The target was a KTSC domain-containing protein, or possibly one domain of it, with this sequence: MPSSVIRAWNYDEAEQRLDVTFVSGKRYSYHEVPPPVAEGMREAFSKGSYFNRRIRDHFAFTEHRRRTSLAE

Its binding site spanned strands, loops and helices, mixing acidic side chains and histidines with small nonpolar patches. The starting binder was an antibody Fv: VH: QVQLQQSGPRLVRPSQTLSLTCAISGDSISDEAVAWSWIRQSPSRGLEWLGRTYAWRNASNDYAVSVKSRITVNPDTSRNQFTLQLNSVTPEDTALYYCARMDLKKLAFDIWGQGTLVTVSS VL: QSALTQPASVSGSPGQSITISCTGTSSDDDLRNFISWYQQHPDKAPKVLLYEVKKLASGVSSRFSGSKSGNTASLTISGLQAEDQADYHCSSRTSGNLWVFGGGTKLTVL

Structure prediction before any mutation:
């Protein structure tokens, strides 16, 4: 698996969903992430390191496969 | 081997508070890989999810809309257990109550307690 | 709060395959990808069979399989056996990170 270099992330508290966009452009939603675990993303010195250790293989997720903005 | 053992009264009068306890063995209530829920099964209905806790201090709980104004789920880390409190009960709250663990990687209720039939009547 | 519809009952003979439907799931992949199925024998707690639509829970026979199409999830039991006689429940994640169950299906093995 290539590096999990994170371009952007957001936590939707109502859905308890952590949305992550990697520099590759791939987008994932991690589900049922407890607020204290998501808070760790905000507090971490290295977001990618925290993500790999605490999020990546610990929660159910959806991969959002999106077409490029150009036509397919 | 993880087990959930339920306890609590089986008869509750209308307007009183229903209180049930779920004791956990083989896992910690503070396990960050799981969530802890209460689910009930009424005689005329199927299963109904009521709410969940993550059992951390200050963790937000979520509750089903139908009971949100009357329900509290409380973790007790010192006793490795969690409780259900349902206030102002009516006969419609008569049901078989289960506690259950949700595996957060699978999003499924993988361990269930034995069930407690609670009757609400005068 | 339940929006999931299951048939009240289904029946089959030993060795046959049967399918139980669960209709009313969301079109949102963040929700409809997280459907689970539970088996409940009389006077017993439910037991998880499948999660994430079609993944087998630990120790569950591959005679159980799951699928989804549109707003419907399906549980299929192949090689029906007498001990499969039980109630079957579907569950789905809903908006606000809440959960709902279907009304349940009684399977009778004739």
């Amino acid at each position: 698996m290539p590096s999990s270099v994170i371009r952007a992330w957001n936590y939707d508290e109502a859905e308890q969903r952590l949305d992550v966009t990697f520099v590759s452009g791939k987008r994932y939603s991690y589900h049922e992430v407890p607020p204290p675990v998501a808070e760790g993303m905000r507090e971490a010195f290295s977001k990618g390191s925290y993500f790999n250790r605490r999020i990546r293989d610990h929660f159910a997720f959806t991969e959002h496969r999106r077409r490029t903005s150009l036509a397919e | 081997q993880v087990q959930l053992q339920q306890s609590g009264p089986r008869l509750v009068r209308p307007s009183q508070t229903l209180s049930l306890t779920c004791a956990i063995s083989g896992d910690s209530i503070s396990d960050e890989a799981v969530a802890w829920s209460w689910i009930r099964q009424s005689p005329s209905r199927g299963l109904e999810w009521l709410g969940r806790t993550y059992a951390w201090r200050n963790a937000s709980n979520d509750y089903a809309v139908s009971v949100k104004s009357r329900i509290t789920v409380n973790p007790d880390t010192s006793r490795n257990q969690f409780t259900l409190q349902l206030n102002s009960v009516t006969p419609e709250d008569t049901a078989l109550y289960y506690c259950a663990r949700m595996d957060l990687k699978k999003l499924a209720f993988d361990i269930w307690g034995q069930g407690t039939l609670v009757t609400v009547s005068s | 709060q339940s929006a999931l519809t299951q048939p009240a009952s289904v029946s089959g003979s030993p060795g046959q395959s049967i399918t139980i439907s669960c209709t009313g799931t969301s079109s949102d992949d963040d929700l409809r990808n997280f459907i689970s199925w539970y088996q409940q024998h009389p006077d017993k707690a439910p037991k998880v069979l499948l999660y994430e639509v079609k993944k087998l829970a630990s120790g569950v026979s591959s005679r159980f399989s799951g699928s989804k199409s549109g707003n419907t999830a399906s549980l299929t039991i192949s090689g029906l056996q007498a001990e499969d006689q039980a109630d079957y429940h579907c569950s789905s994640r809903t908006s606000g990170n809440l959960w709902v169950f279907g009304g349940g299906t009684k399977l009778t093995v004739l």

Numbering is sequential along each chain. Binder residues are labelled heavy or light, and all others belong to the target. At the start, heavy CDR3 lay against Glu32, Asp57, Phe59 and Ala60, heavy CDR2 reached Pro34 and Pro36, and the light chain met the region around Glu15 and His31. Every structure and binding outcome here came from computation, not experiment.

## Round 1: heavy Leu107Asp

Heavy Leu107, in CDR3, rested against target Glu32 and Ala60. Replacing it with aspartate was predicted to be deleterious, and the starting design remained the running best. The variant could not be placed reliably on the target. Plausibly, the edit removed nonpolar contact while bringing a negative charge toward Glu32.

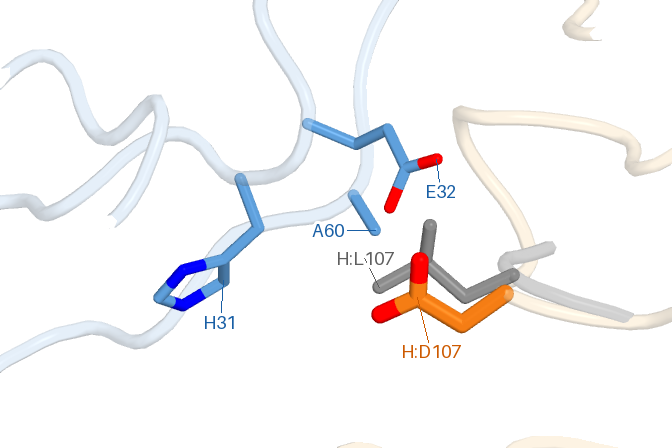
Heavy Leu107Asp laid onto the earlier pose, with the old side chain in gray, the new one in orange, and target His31, Glu32 and Ala60 in blue. These views use one predicted model apiece and draw its polar contacts as dashes; the description keeps to bonds found in a majority of the models.

## Round 2: light Trp99Arg

Light Trp99, in CDR3, only grazed target Glu32. Arginine here was predicted to stabilize the complex greatly, and the variant became the running best. Light Arg99 formed a salt bridge with Glu32, probably suiting that acid better than an uncharged ring had. Elsewhere, light Arg93 gained a salt bridge with Glu15, heavy Trp56 exchanged contact with Pro36 for Val37, and heavy Tyr54 lost its hydrogen bonds to Gln16 and Glu32.

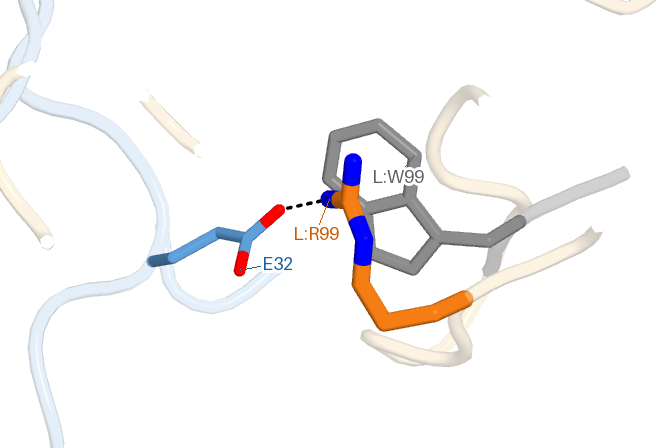
Light Trp99Arg with target Glu32.

## Round 3: light Phe34Gln

The ring of light Phe34, in CDR1, lay against target His31, Ala60 and Phe61. The edit to glutamine was predicted to be strongly deleterious and was discarded. Glutamine kept only the His31 contact, and heavy Asp62 lost its hydrogen bond to Gln16. A flexible, polar amide probably could not cover this patch as the broad ring had.

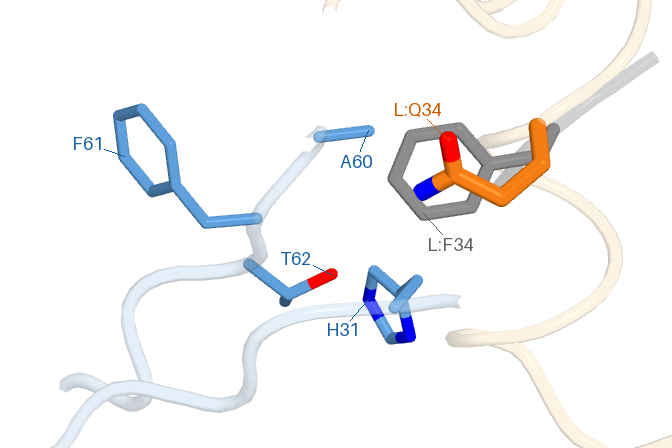
Light Phe34Gln with target His31, Ala60, Phe61 and Thr62.

## Round 4: heavy Leu104Thr

Heavy Leu104, in CDR3, touched target Phe59 and shared a main-chain hydrogen bond with Ala60. Threonine was predicted to be beneficial and joined light Arg99 in the running best. It preserved the bond to Ala60 and added one to the backbone of His58, while heavy Ser60 came against Pro36. The likely advantage was a short side chain whose hydroxyl could pair with the target's loop backbone.

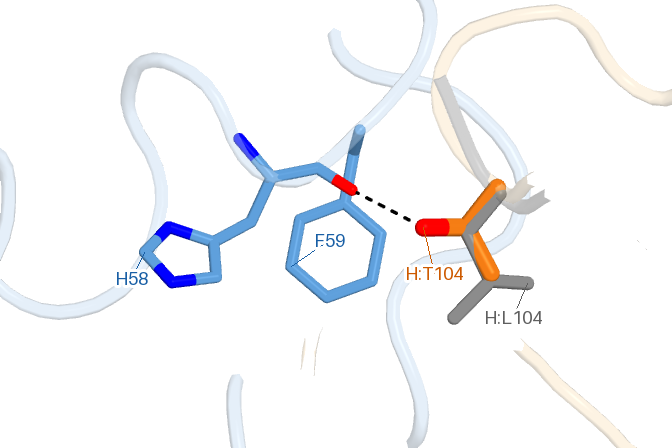
Heavy Leu104Thr with target His58 and Phe59.

## Round 5: light Leu31Asn

Light Leu31, in CDR1, had no persistent contact with the target. Changing it to asparagine was predicted to destabilize the complex, so leucine stayed. Asparagine made no lasting contact either, leaving the result unexplained by the interface.

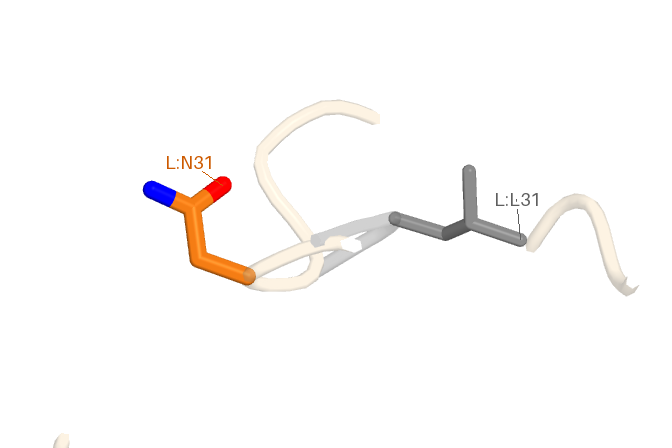
Light Leu31Asn, with the old binder laid onto the new pose and no target residue near enough to draw.

## Round 6: light Arg93His

Light Arg93, in CDR3, lay against target Glu15 and Glu32, forming a salt bridge with Glu15 and a hydrogen bond to its backbone. Histidine was predicted to destabilize the complex severely and was not kept. It touched and hydrogen-bonded to Glu32 but no longer engaged Glu15. Being shorter and mostly uncharged, it probably could not replace the ion pair.

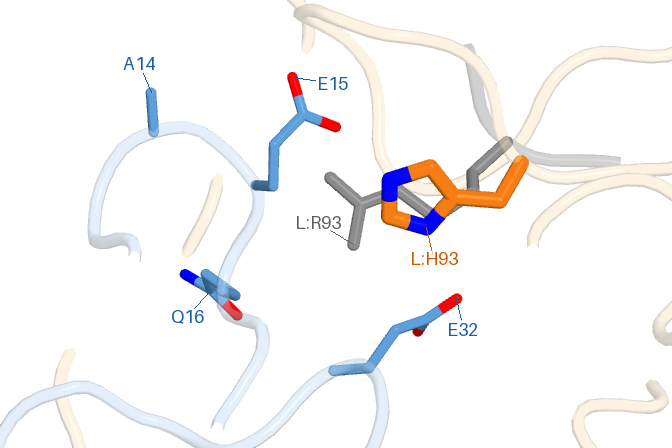
Light Arg93His with target Ala14, Glu15, Gln16 and Glu32.

## Round 7: heavy Leu107Lys

This edit put lysine where heavy Leu107 met target Glu32 and Ala60. It was predicted to be strongly deleterious, and leucine was retained. No trustworthy binding arrangement emerged. Despite the nearby acid, the position may have been too enclosed to accommodate a charged group that needs water around it.

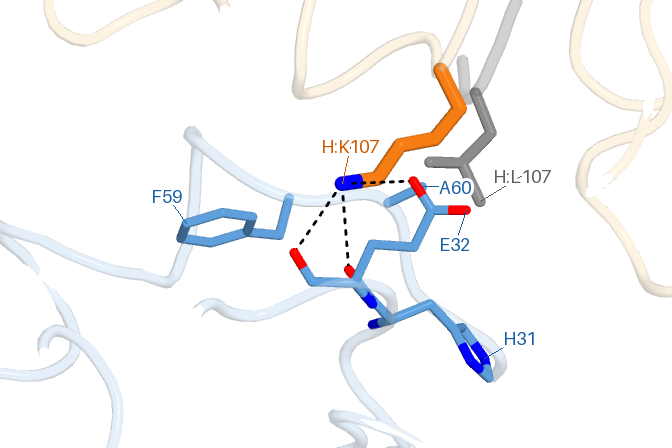
Heavy Leu107Lys with target His31, Glu32, Phe59 and Ala60.

## Round 8: heavy Leu107Phe

Heavy Leu107, still against target Glu32 and Ala60, was next changed to phenylalanine. The edit was predicted to be deleterious and was dropped. The ring kept both contacts and added His31, but its surroundings changed. The light chain gained contacts, while heavy Asp62 lost its bond to Gln16, heavy Ser60 left Pro36, and heavy Lys105 no longer leaned on His58. The extra bulk may have disturbed how the heavy chain sat.

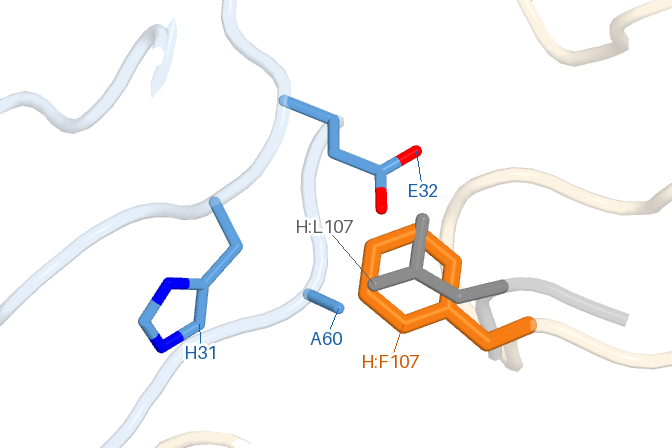
Heavy Leu107Phe with target His31, Glu32 and Ala60.

## Round 9: light Ser95His

Light Ser95, in CDR3, made only glancing contact with target Glu15. Histidine in its place was predicted to destabilize the complex, leaving the running best unchanged. It lay against Glu15 and hydrogen-bonded to it, but light Arg93 lost its bond to that residue's backbone, and heavy Ser60 and heavy Lys105 lost contact with Pro36 and Phe59, respectively. These losses may have outweighed the gains.

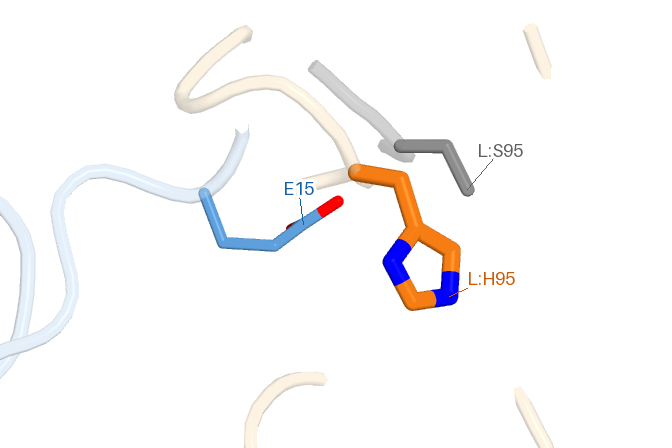
Light Ser95His with target Glu15.

## Round 10: heavy Leu107Tyr

Tyrosine replaced heavy Leu107 beside target Glu32 and Ala60. This edit was predicted to destabilize the complex greatly and was rejected. The variant's placement was too uncertain to assign contacts. Tyrosine plausibly combined the cost of a bulky ring with that of a poorly accommodated polar group.

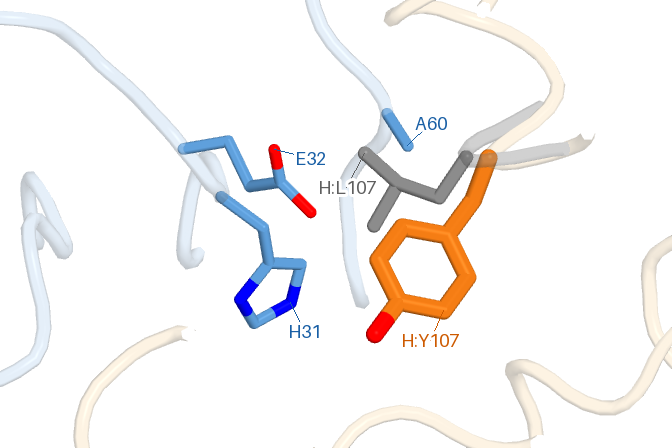
Heavy Leu107Tyr with target His31, Glu32 and Ala60.

## Round 11: heavy Ala55Leu

Heavy Ala55, in CDR2, made no sustained contact with the target. Leucine there was predicted to be beneficial and was carried into the running best. It made no sustained contact itself, but heavy Tyr54 now reached Val37, heavy Trp56 reached Pro36, and heavy Glu32 touched His58. Heavy Arg52 lost its salt bridge with target Glu32. The benefit was probably indirect, with the larger side chain repositioning its aromatic neighbours.

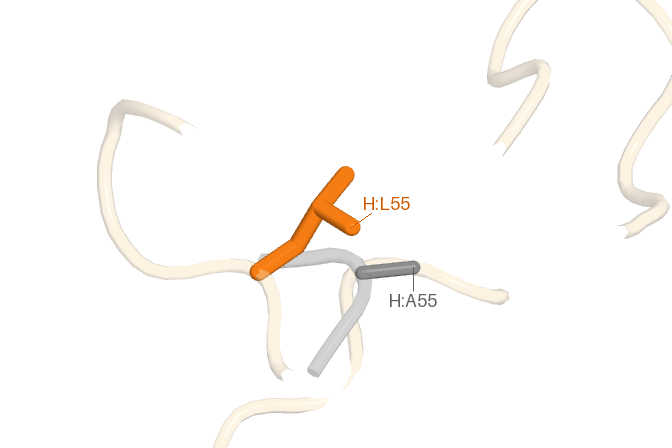
Heavy Ala55Leu, with no target residue near enough to draw.

## Round 12: light Ser95His

In the updated running best, light Ser95 still only brushed target Glu15. This time histidine was predicted to be neutral, and serine stayed. Histidine again touched and hydrogen-bonded to Glu15, now without losses elsewhere. The effect of this edit apparently depended on the surrounding design.

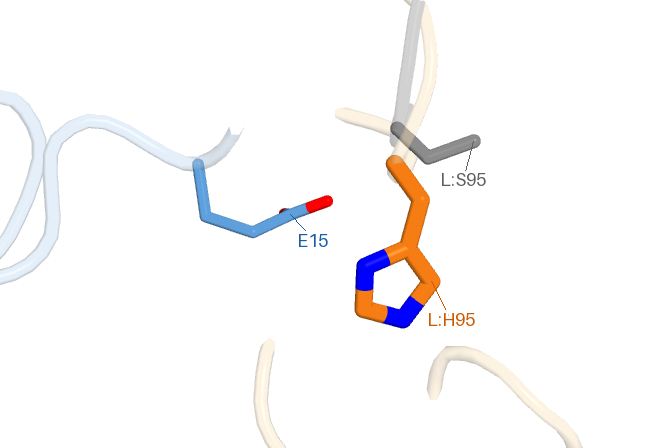
Light Ser95His beside target Glu15.

## Round 13: heavy Tyr54Ile

Heavy Tyr54, in CDR2, covered target Pro34 and Val37. The edit to isoleucine was predicted to be deleterious and was set aside. Isoleucine reached only Pro34, while heavy Trp56 lost Pro36 and heavy Glu32 lost His58. The shorter, branched side chain probably lacked the span this nonpolar surface required.

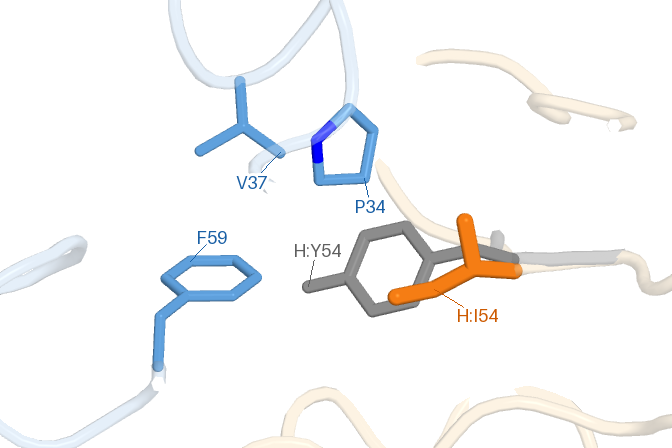
Heavy Tyr54Ile with target Pro34, Val37 and Phe59.

## Round 14: heavy Lys105His

Heavy Lys105, in CDR3, shared a main-chain hydrogen bond with target His58. Substituting histidine was predicted to be neutral, so lysine remained. Histidine kept that bond and also rested against Asp57 and His58. The position likely contributed mainly through its backbone, which either residue could supply.

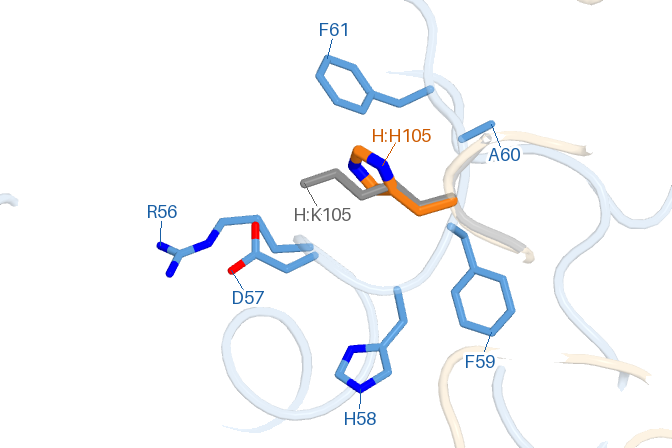
Heavy Lys105His with the target segment from Arg56 to Phe61.

## Round 15: light Arg93Lys

Light Arg93 held target Glu15 through a salt bridge and a hydrogen bond to its backbone. The edit to lysine was predicted to be neutral and was not adopted. Lysine lost the backbone bond but kept the salt bridge and lay against Glu15 and Glu32, while light Ser95 gained a hydrogen bond to Glu15. Together with the histidine result in round 6, this suggested that a long, positively charged side chain was what mattered.

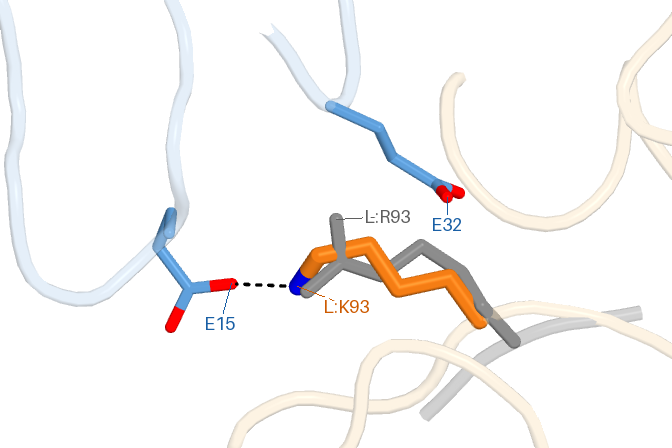
Light Arg93Lys with target Glu15 and Glu32.

## The resulting design

The overall best carried light Trp99Arg, heavy Leu104Thr and heavy Ala55Leu. Its interface was modelled with confidence, and the edits together were predicted to stabilize the complex greatly relative to the start. Its sequence was: VH: QVQLQQSGPRLVRPSQTLSLTCAISGDSISDEAVAWSWIRQSPSRGLEWLGRTYLWRNASNDYAVSVKSRITVNPDTSRNQFTLQLNSVTPEDTALYYCARMDTKKLAFDIWGQGTLVTVSS VL: QSALTQPASVSGSPGQSITISCTGTSSDDDLRNFISWYQQHPDKAPKVLLYEVKKLASGVSSRFSGSKSGNTASLTISGLQAEDQADYHCSSRTSGNLRVFGGGTKLTVL

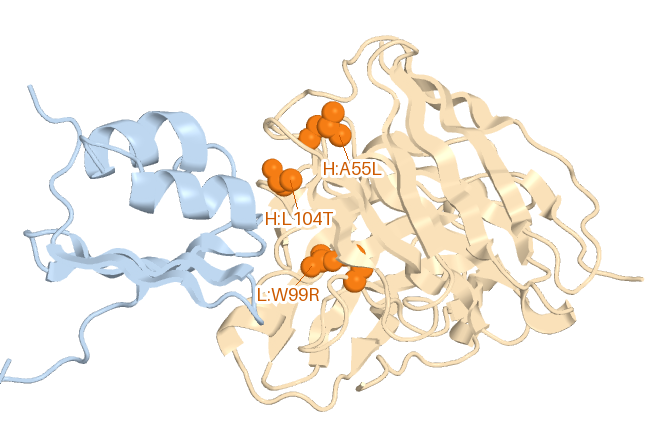
The whole final complex, with the target in pale blue, the binder in pale orange, and side chains that differ from the start as orange spheres.

The predictions favored long, positive side chains facing the target's acids: arginine at light 99 for Glu32, and arginine or lysine at light 93 for Glu15. They favored aromatic rings at light 34, over His31, Ala60 and Phe61, and at heavy 54, over Pro34 and Val37, with leucine next door at heavy 55. Along the backbone from His58 to Ala60, threonine suited heavy 104, while heavy 105 accepted lysine or histidine. The final model also paired heavy Glu32 with Arg54 and heavy Arg57 with Glu43, although no edit tested those salt bridges.

At heavy 107, the predictions preferred leucine to every charged or aromatic replacement tried. They also disfavored glutamine at light 34, isoleucine at heavy 54, histidine at light 93 and asparagine at light 31. Histidine at light 95 added contact without predicted benefit, so a new interaction was best judged alongside whatever changed around it.